The binder covers a largely hydrophobic helix on the target, a flavodoxin-like protein from Kosmotoga, together with the loops beside it. All structures and binding outcomes described here come from computer prediction, and none has been measured.

Target sequence: MKILILYSSKTGTTEKCARLLSKYLKSENSVVDLAKAGEVNPNEFDGIILGSCIRVGRIPGNVKKFVEKNLELLKKKRLGVFLCMGETQDRFEEYLSNNFSKDFLDSCVAKGYFGGEFNFDKMGFIVRKVIKKMSEGREYPSIKVENIRKFAEDFERGS

Starting minibinder: MTHAERVKMLLRAAMKEFIRLNPGKTLEEYMAIFDDQLKDVHKGLNLLKINVPYEEIRAFVRRAGRELYAASQ

Co-folded model of the target and the binder:
Amino acid sequence: MKILILYSSKTGTTEKCARLLSKYLKSENSVVDLAKAGEVNPNEFDGIILGSCIRVGRIPGNVKKFVEKNLELLKKKRLGVFLCMGETQDRFEEYLSNNFSKDFLDSCVAKGYFGGEFNFDKMGFIVRKVIKKMSEGREYPSIKVENIRKFAEDFERGS
Amino acid sequence: MTHAERVKMLLRAAMKEFIRLNPGKTLEEYMAIFDDQLKDVHKGLNLLKINVPYEEIRAFVRRAGRELYAASQ
Repeated sequence: MKILILYSSKTGTTEKCARLLSKYLKSENSVVDLAKAGEVNPNEFDGIILGSCIRVGRIPGNVKKFVEKNLELLKKKRLGVFLCMGETQDRFEEYLSNNFSKDFLDSCVAKGYFGGEFNFDKMGFIVRKVIKKMSEGREYPSIKVENIRKFAEDFERGS
Repeated sequence: MTHAERVKMLLRAAMKEFIRLNPGKTLEEYMAIFDDQLKDVHKGLNLLKINVPYEEIRAFVRRAGRELYAASQ
């Protein structure tokens, strides 16, 4: 099975998760930024995994447009989707249903909540000074490495 | 100290330091920067489950930012 991992990342967290997923997959795979998706032909792959960030409860417009344009192709492939988000896992199903059609989601063999992270280096000066201090001793967003491992296992199960 | 009081203390200190490190802007330029970053402060607080009303910290930032600007002139 040859797998294409397409991602859209604003802060680098979704790219980081896509590259971790690539290492956990046993199958031959390619990690490609969705902005450069014209450089690959999705039809050359048996599996397609789409990774997206969430901002204000919404996926980026380029992810939405890609799915809309390519839905019939995607439905013919072994399909997976993951979200990188700072909110807790209890919001994951809501965000999936709000951003993707039932048709798309029903075609997915794996759906992953990969978590998120505070990227302090990418925060504005005031934001970093306040949030870094207020986060001391508190639980805050983190990448869910075990969820990425399980997603890879689930996606490759069978055949 | 309440979370709101601590957030305000940190905001004041951060705005003061920002003005010191980035001199020569107008009041309107500073306030635009502070207003923009305050949205991300509030988002980050919500992700930490620290519930401080946005309008309360916005009112504080507007008042404190003007005071700090005046003191810097």

The binder's first helix lies along target Phe125, Ile126, Lys129, Val130, Lys133 and Met134. Its second helix runs from target Gly124 past Val127 and Ile131 toward Phe118 and Arg138. Replacements are always in the binder, and each mutant is built on and compared with the incumbent, the best design so far.

## Mutant 1: R6M

R6M is classed as neutral for predicted affinity. Binder Arg6, in the first helix, packs against target Met134, and methionine does the same. The contact seems to need no positive charge. The starting design remains the incumbent.

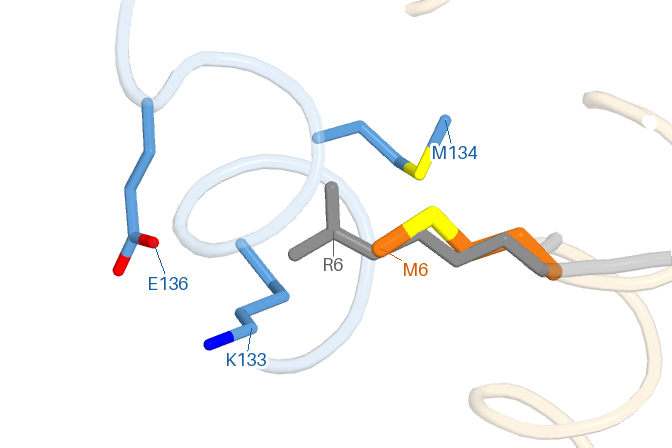
R6M near target Lys133, Met134 and Glu136, with the old side chain in gray, the new one in orange and target residues in blue. Dashes in these pictures mark polar contacts in a single prediction; the description keeps to bonds found in a majority of the models.

## Mutant 2: R6Y+V7I+V41N

It would seem that R6Y+V7I+V41N leaves predicted affinity far lower. In the incumbent, binder Arg6 and Val7 touch target Met134, while Val41 in the second helix rests on target Val127 and Val130. The mutant cannot be placed reliably on the target, so its contacts are unknown. A polar asparagine facing two valines is a plausible cause, but the larger residues at 6 and 7 may contribute. None of the replacements is kept.

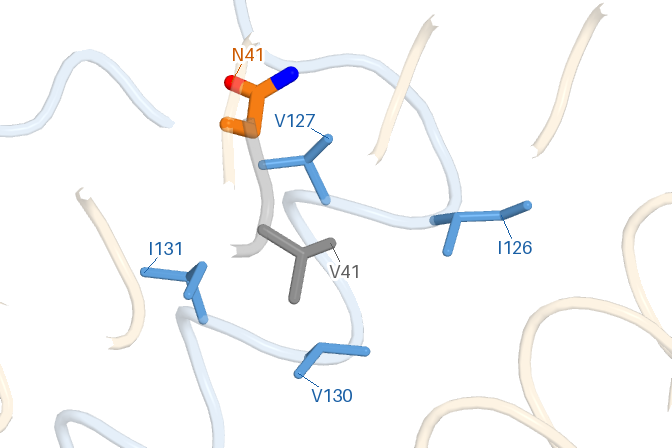
V41N near target Ile126, Val127, Val130 and Ile131, with the mutant superimposed on the incumbent's pose.

## Mutant 3: H42Y

H42Y is probably a neutral change, according to the prediction. Neither histidine nor tyrosine at this second-helix position makes lasting contact with the target, which likely explains the indifference. His42 stays.

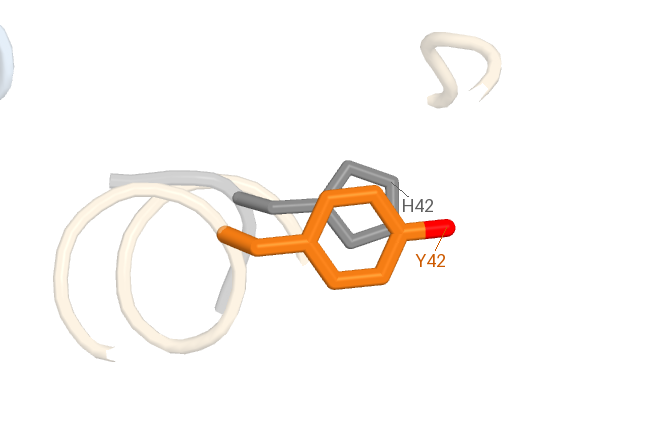
H42Y, with no target residue near enough to be drawn.

## Mutant 4: R6A+D40E+L47I

For R6A+D40E+L47I, predicted binding improves. Binder Ala6 only grazes target Met134, where arginine packed against it. Glu40 retains the contact of Asp40 with target Val127 and adds a salt bridge to target Arg55, perhaps through its longer reach. Ile47 keeps the contacts of Leu47 with target Gly86 and Phe118 but exchanges Glu87 for Pro141. Binder Leu48 also gains packing against target Arg138.

Both the new charge pair and the altered hydrophobic fit could help, but no replacement can be credited individually. All three pass into the new incumbent.

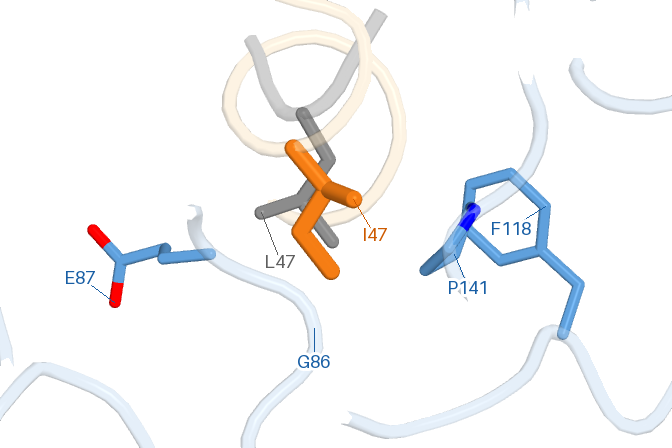
L47I among target Gly86, Glu87, Phe118 and Pro141.

## Mutant 5: Q37L

Q37L is predicted to be strongly destabilizing for binding. Binder Gln37, in the second helix, packs against target Gly124, Ile126 and Val127 and hydrogen-bonds to the backbone of Phe125, Ile126 and Val127. With leucine, no dependable pose is found.

The first turn of a helix exposes backbone groups that lack partners within the helix. The glutamine amide appears to cap this end of the target helix, which leucine cannot do, however hydrophobic the surroundings. Gln37 is retained.

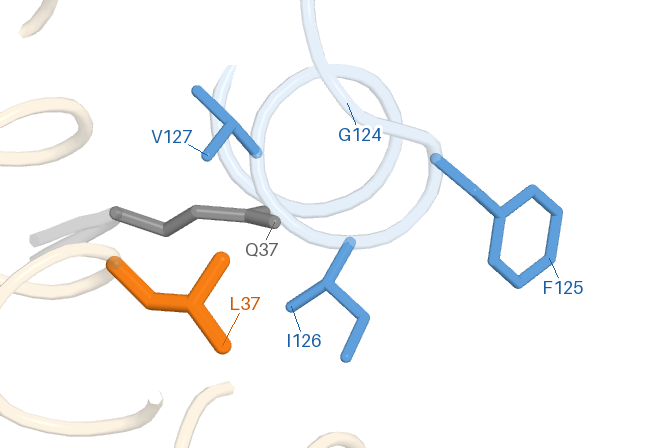
Q37L beside target Gly124, Phe125, Ile126 and Val127.

## Mutant 6: H3D

The computed effect of H3D on binding is neutral. In the incumbent, binder His3, near the start of the first helix, hydrogen-bonds to target Arg138. Aspartate forms a salt bridge instead and touches target Met134, but binder Leu48 loses its backbone hydrogen bond to Arg138. The gain and loss may cancel, and the incumbent stands.

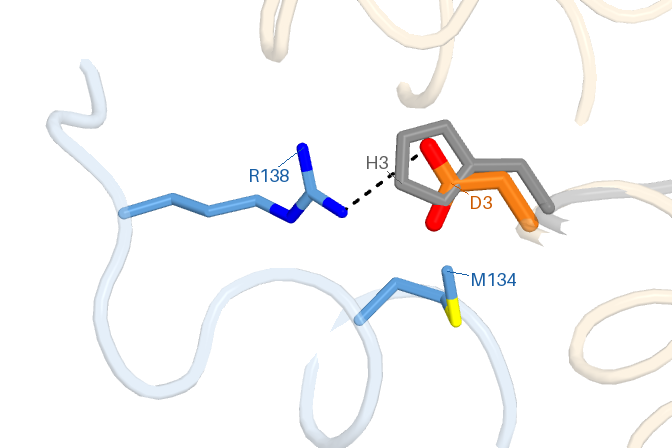
H3D with target Met134 and Arg138.

## Mutant 7: H3W+Q37M+I50W

H3W+Q37M+I50W is classed as sharply reducing predicted affinity. Binder Trp3 loses the hydrogen bond to target Arg138 and only brushes Met134. Met37 still packs on target Ile126 and Val127, but the Gly124 contact and the backbone hydrogen bonds disappear. Trp50, in the loop after the second helix, keeps the packing of Ile50 on target Met134 and Arg138 and adds a hydrogen bond to the Met134 backbone.

Elsewhere, binder Leu10 parts from target Val130, Leu48 stops packing on Arg138, and Lys43 is no longer close to the like-charged target Arg55. Given Q37L, loss of the helix cap is the likeliest cause, although the tryptophans may share responsibility. The mutant is dropped.

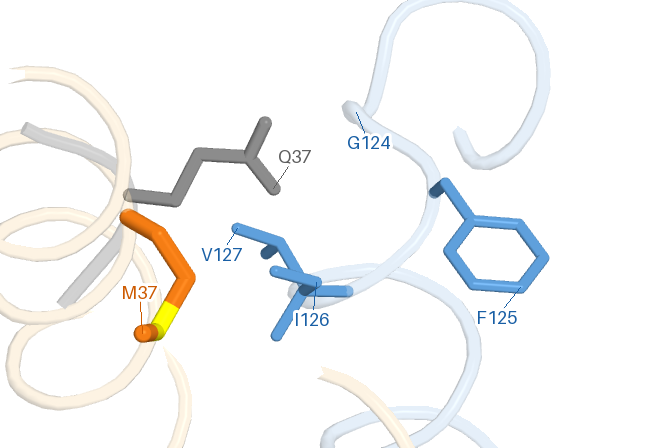
Q37M beside target Gly124, Phe125, Ile126 and Val127.

## Mutant 8: H42Y

It would seem that H42Y, now on the R6A+D40E+L47I background, leaves predicted affinity where it was. Position 42 again has no steady partner on the target. Binder Phe18 picks up a contact with target Ile126, to no evident benefit, and the replacement is not adopted.

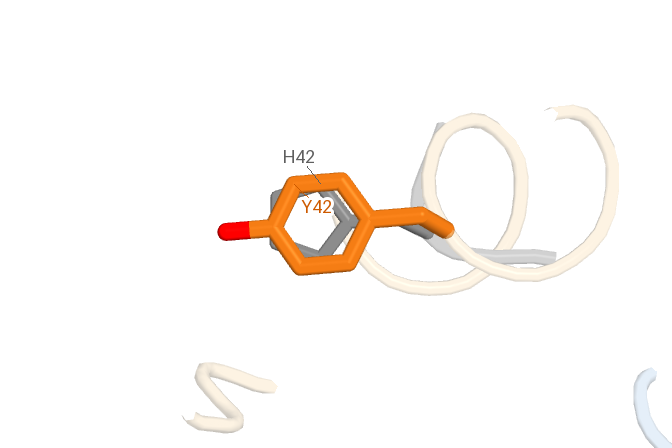
H42Y, with no target residue within drawing distance.

## Mutant 9: L48H

L48H probably gives a worse binder, the prediction indicates. Binder Leu48, at the end of the second helix, packs among target Phe118, Met134, Ser135 and Arg138 and makes a backbone hydrogen bond to Arg138. Histidine gains a hydrogen bond to Ser135 but loses both the Met134 packing and the bond to Arg138. The site appears to suit an aliphatic side chain better than a flat, polar ring. Leu48 stays.

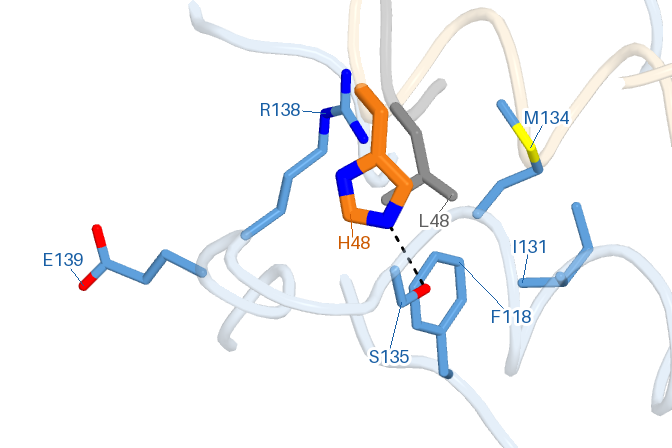
L48H among target Phe118, Ile131, Met134, Ser135, Arg138 and Glu139.

## Mutant 10: V7M+L10D+M15F

For V7M+L10D+M15F, predicted binding deteriorates greatly. All three positions are in the first helix. Binder Met7 packs on target Met134 as valine did, and Phe15, like Met15, scarcely reaches target Ile126. The clearest change is at position 10: leucine spans target Val130, Lys133 and Met134, whereas aspartate touches only Lys133. Binder Val41 also loses Val130.

A charge beside this hydrophobic patch may be costly, and aspartate is a poor helix former, but its effect cannot be separated from those of the two larger side chains. The incumbent is unchanged.

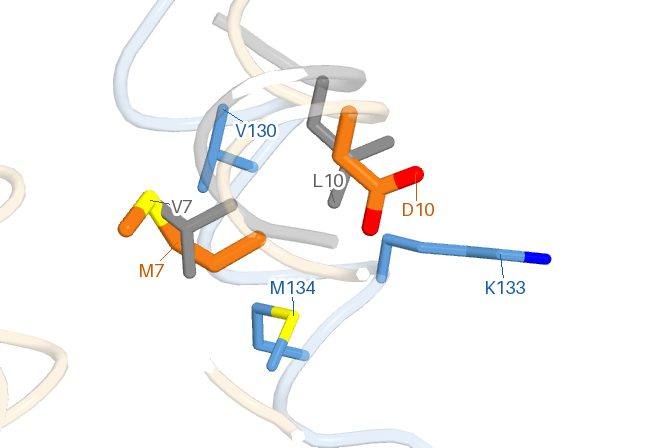
L10D and V7M facing target Val130, Lys133 and Met134.

## Mutant 11: L21F+Q37Y+I50E

L21F+Q37Y+I50E is predicted to destabilize binding severely. Binder Phe21, in the first helix, loses the contact that leucine made with target Phe125. Tyr37 preserves the packing of glutamine but hydrogen-bonds only to the Phe125 backbone. Glu50 still touches target Met134 and forms a salt bridge with Arg138. Binder Glu17 also gains a salt bridge to target Lys129, and Phe18 a contact with Ile126.

The new charge pairs apparently cannot offset an incomplete helix cap and lost packing on Phe125, though the share of each is unresolved. Nothing is carried forward.

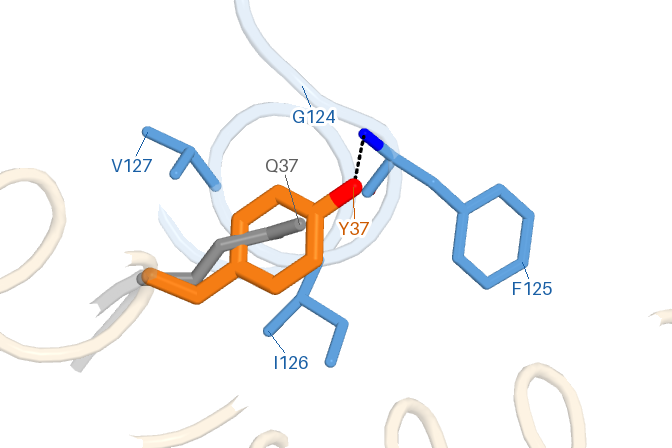
Q37Y beside target Gly124, Phe125, Ile126 and Val127.

## Mutant 12: L10N

The modelled effect of L10N on binding is neutral. Binder Asn10 keeps target Lys133 but gives up Val130 and Met134, and binder Val41 loses Val130. The contacts do not explain this tolerance. These same losses occur in mutant 10, so its decline more likely involves the aspartate's charge or the accompanying replacements. Leu10 remains.

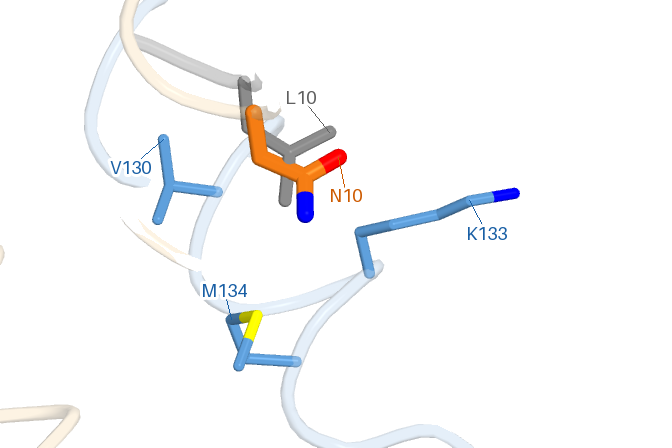
L10N facing target Val130, Lys133 and Met134.

## Mutant 13: K43E

K43E is classed as enhancing predicted affinity. Binder Lys43, in the second helix, touches target Val56 but puts a positive charge close to target Arg55. Glutamate packs against Arg55 and hydrogen-bonds to the Val56 backbone. Binder Lys39 gains contact with Val56, and Ile47 with target Glu87.

Glu43 forms no salt bridge in the model, so the benefit probably comes from relieved repulsion and a closer fit to this loop. K43E joins the incumbent.

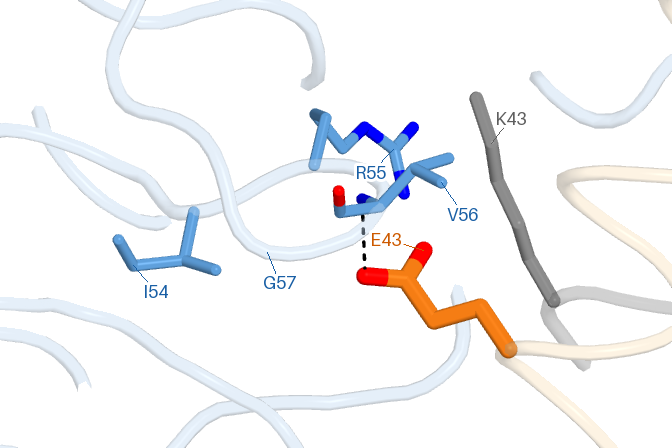
K43E beside target Ile54, Arg55, Val56 and Gly57.

## Mutant 14: L10N+E40D+I47L

It would seem that L10N+E40D+I47L leaves predicted affinity lower. Binder Asn10 touches target Val130 and Lys133 but loses Met134. Glu40 in the current incumbent only packs on target Val127, and Asp40 adds salt bridges to target Lys10 and Arg55. Leu47 keeps target Gly86, Phe118 and Pro141 while exchanging Glu87 for Gly116.

Binder Lys39 gains contact with target Arg55, and binder Tyr54 with target Val56. However, binder Glu43 loses its Arg55 packing and its hydrogen bond to Val56, and Val41 loses Val130. Disturbing Glu43 may outweigh the new salt bridges. The mutant is set aside.

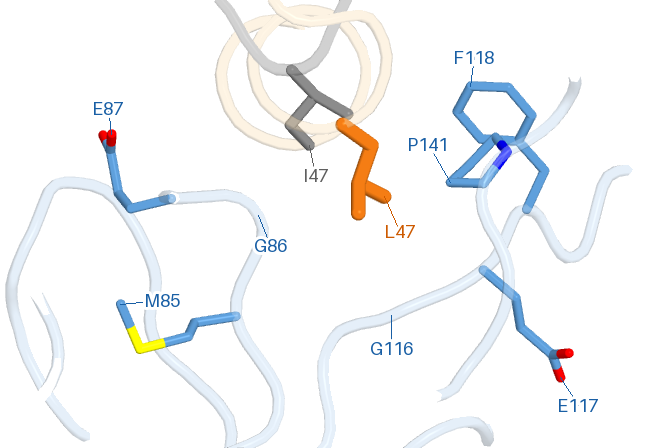
I47L among target Met85, Gly86, Glu87, Gly116, Glu117, Phe118 and Pro141.

## Mutant 15: H3D+L10D+I47L

H3D+L10D+I47L is probably a worse binder, by prediction. Binder His3 now only grazes target Met134 and Arg138, and Asp3 forms a salt bridge with the latter. Asp10 touches target Val130 and Lys133 but loses Met134. Leu47 has the same partners as isoleucine.

Binder Lys39 loses target Val56, Val41 loses Val130, and the hydrogen bond from Glu43 to Val56 again disappears. Both mutants carrying I47L lose that bond, suggesting that side-chain shape at 47 influences how the helix meets the loop, although L10D could also account for the decline. The incumbent holds.

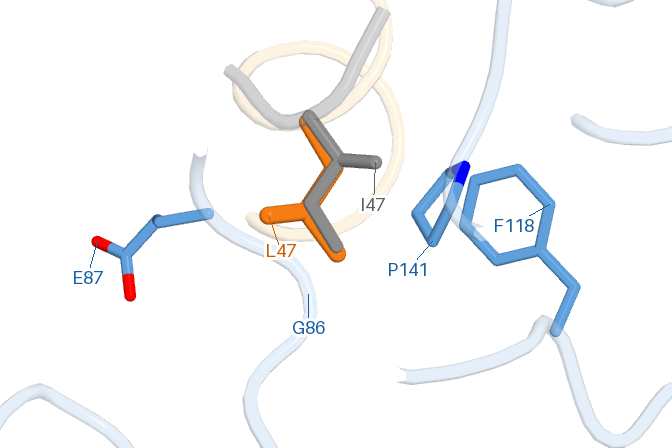
I47L among target Gly86, Glu87, Phe118 and Pro141.

## Mutant 16: H3D

For H3D on the K43E-containing incumbent, predicted binding persists essentially unchanged. As before, binder Asp3 packs on target Met134 and pairs with Arg138, while Leu48 loses its backbone hydrogen bond to that arginine. This makes H3D an unlikely sole cause of the decline in mutant 15. His3 is retained.

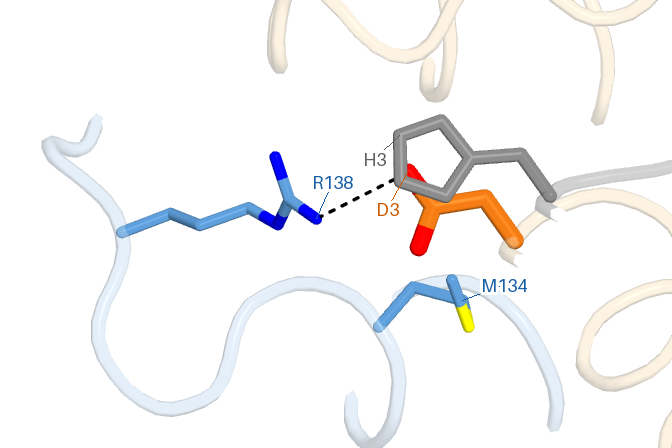
H3D near target Met134 and Arg138.

## Mutant 17: H3D+L10N+E40D

H3D+L10N+E40D is predicted to be neutral for binding. Binder Asp3 pairs with target Arg138, and Asp40 pairs with target Arg55 while still touching Val127. Asn10 retains only target Lys133, and binder Val41 loses Val130, but Glu43 keeps its contacts.

This mutant shares L10N and E40D with mutant 14 yet avoids its decline. That points toward I47L as the harmful replacement there, though it is never tested alone and H3D could be compensating here. The incumbent stands.

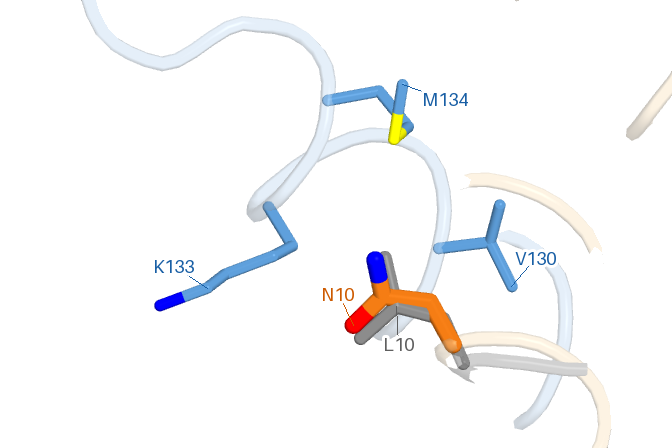
L10N near target Val130, Lys133 and Met134.

## The final design

The best design overall is mutant 13, which carries R6A+D40E+K43E+L47I. Its predicted binding is far better than that of the starting design, and its interface is modelled with confidence.

Final sequence: MTHAEAVKMLLRAAMKEFIRLNPGKTLEEYMAIFDDQLKEVHEGLNILKINVPYEEIRAFVRRAGRELYAASQ

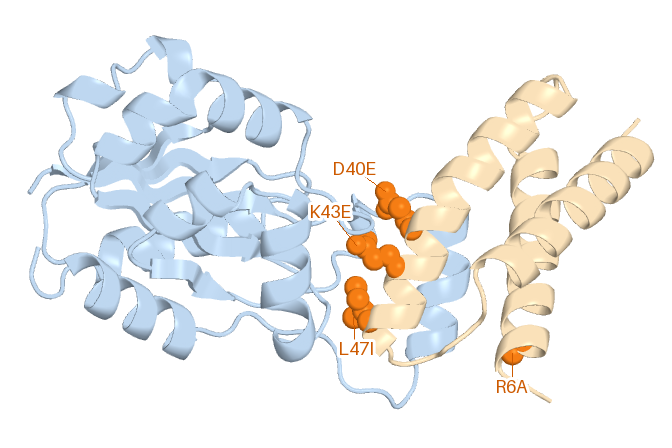
The final complex, with the target in pale blue, the binder in pale orange and side chains that differ from the start as orange spheres.

## What the target wants from a binder

The predictions favor glutamine at binder position 37, hydrogen-bonded to the backbone of target Phe125, Ile126 and Val127. Every mutant replacing it fares far worse, including leucine alone. They also favor leucine over histidine at 48, against target Phe118 and Met134, and glutamate over lysine at 43, beside target Arg55 and Val56. Isoleucine at 47 seems preferable to leucine, on indirect evidence.

Hydrophobic binder residues cover the target helix: Phe18 and Leu21 on Phe125, Ala14 and Phe34 on Ile126, Leu11 and Val41 on Val130, and Val7, Leu45 and Ile50 on Met134. None is varied alone, so their individual importance is uncertain. Position 42 accepts histidine or tyrosine, 3 accepts aspartate, 6 needs no arginine, 10 tolerates asparagine, and either acidic residue appears workable at 40.

The predictions argue against losing the helix cap, placing a positive charge at 43 or a polar ring at 48 and, less certainly, using aspartate at 10 or asparagine at 41. Extra salt bridges at the edge of the interface do not by themselves promise better predicted binding.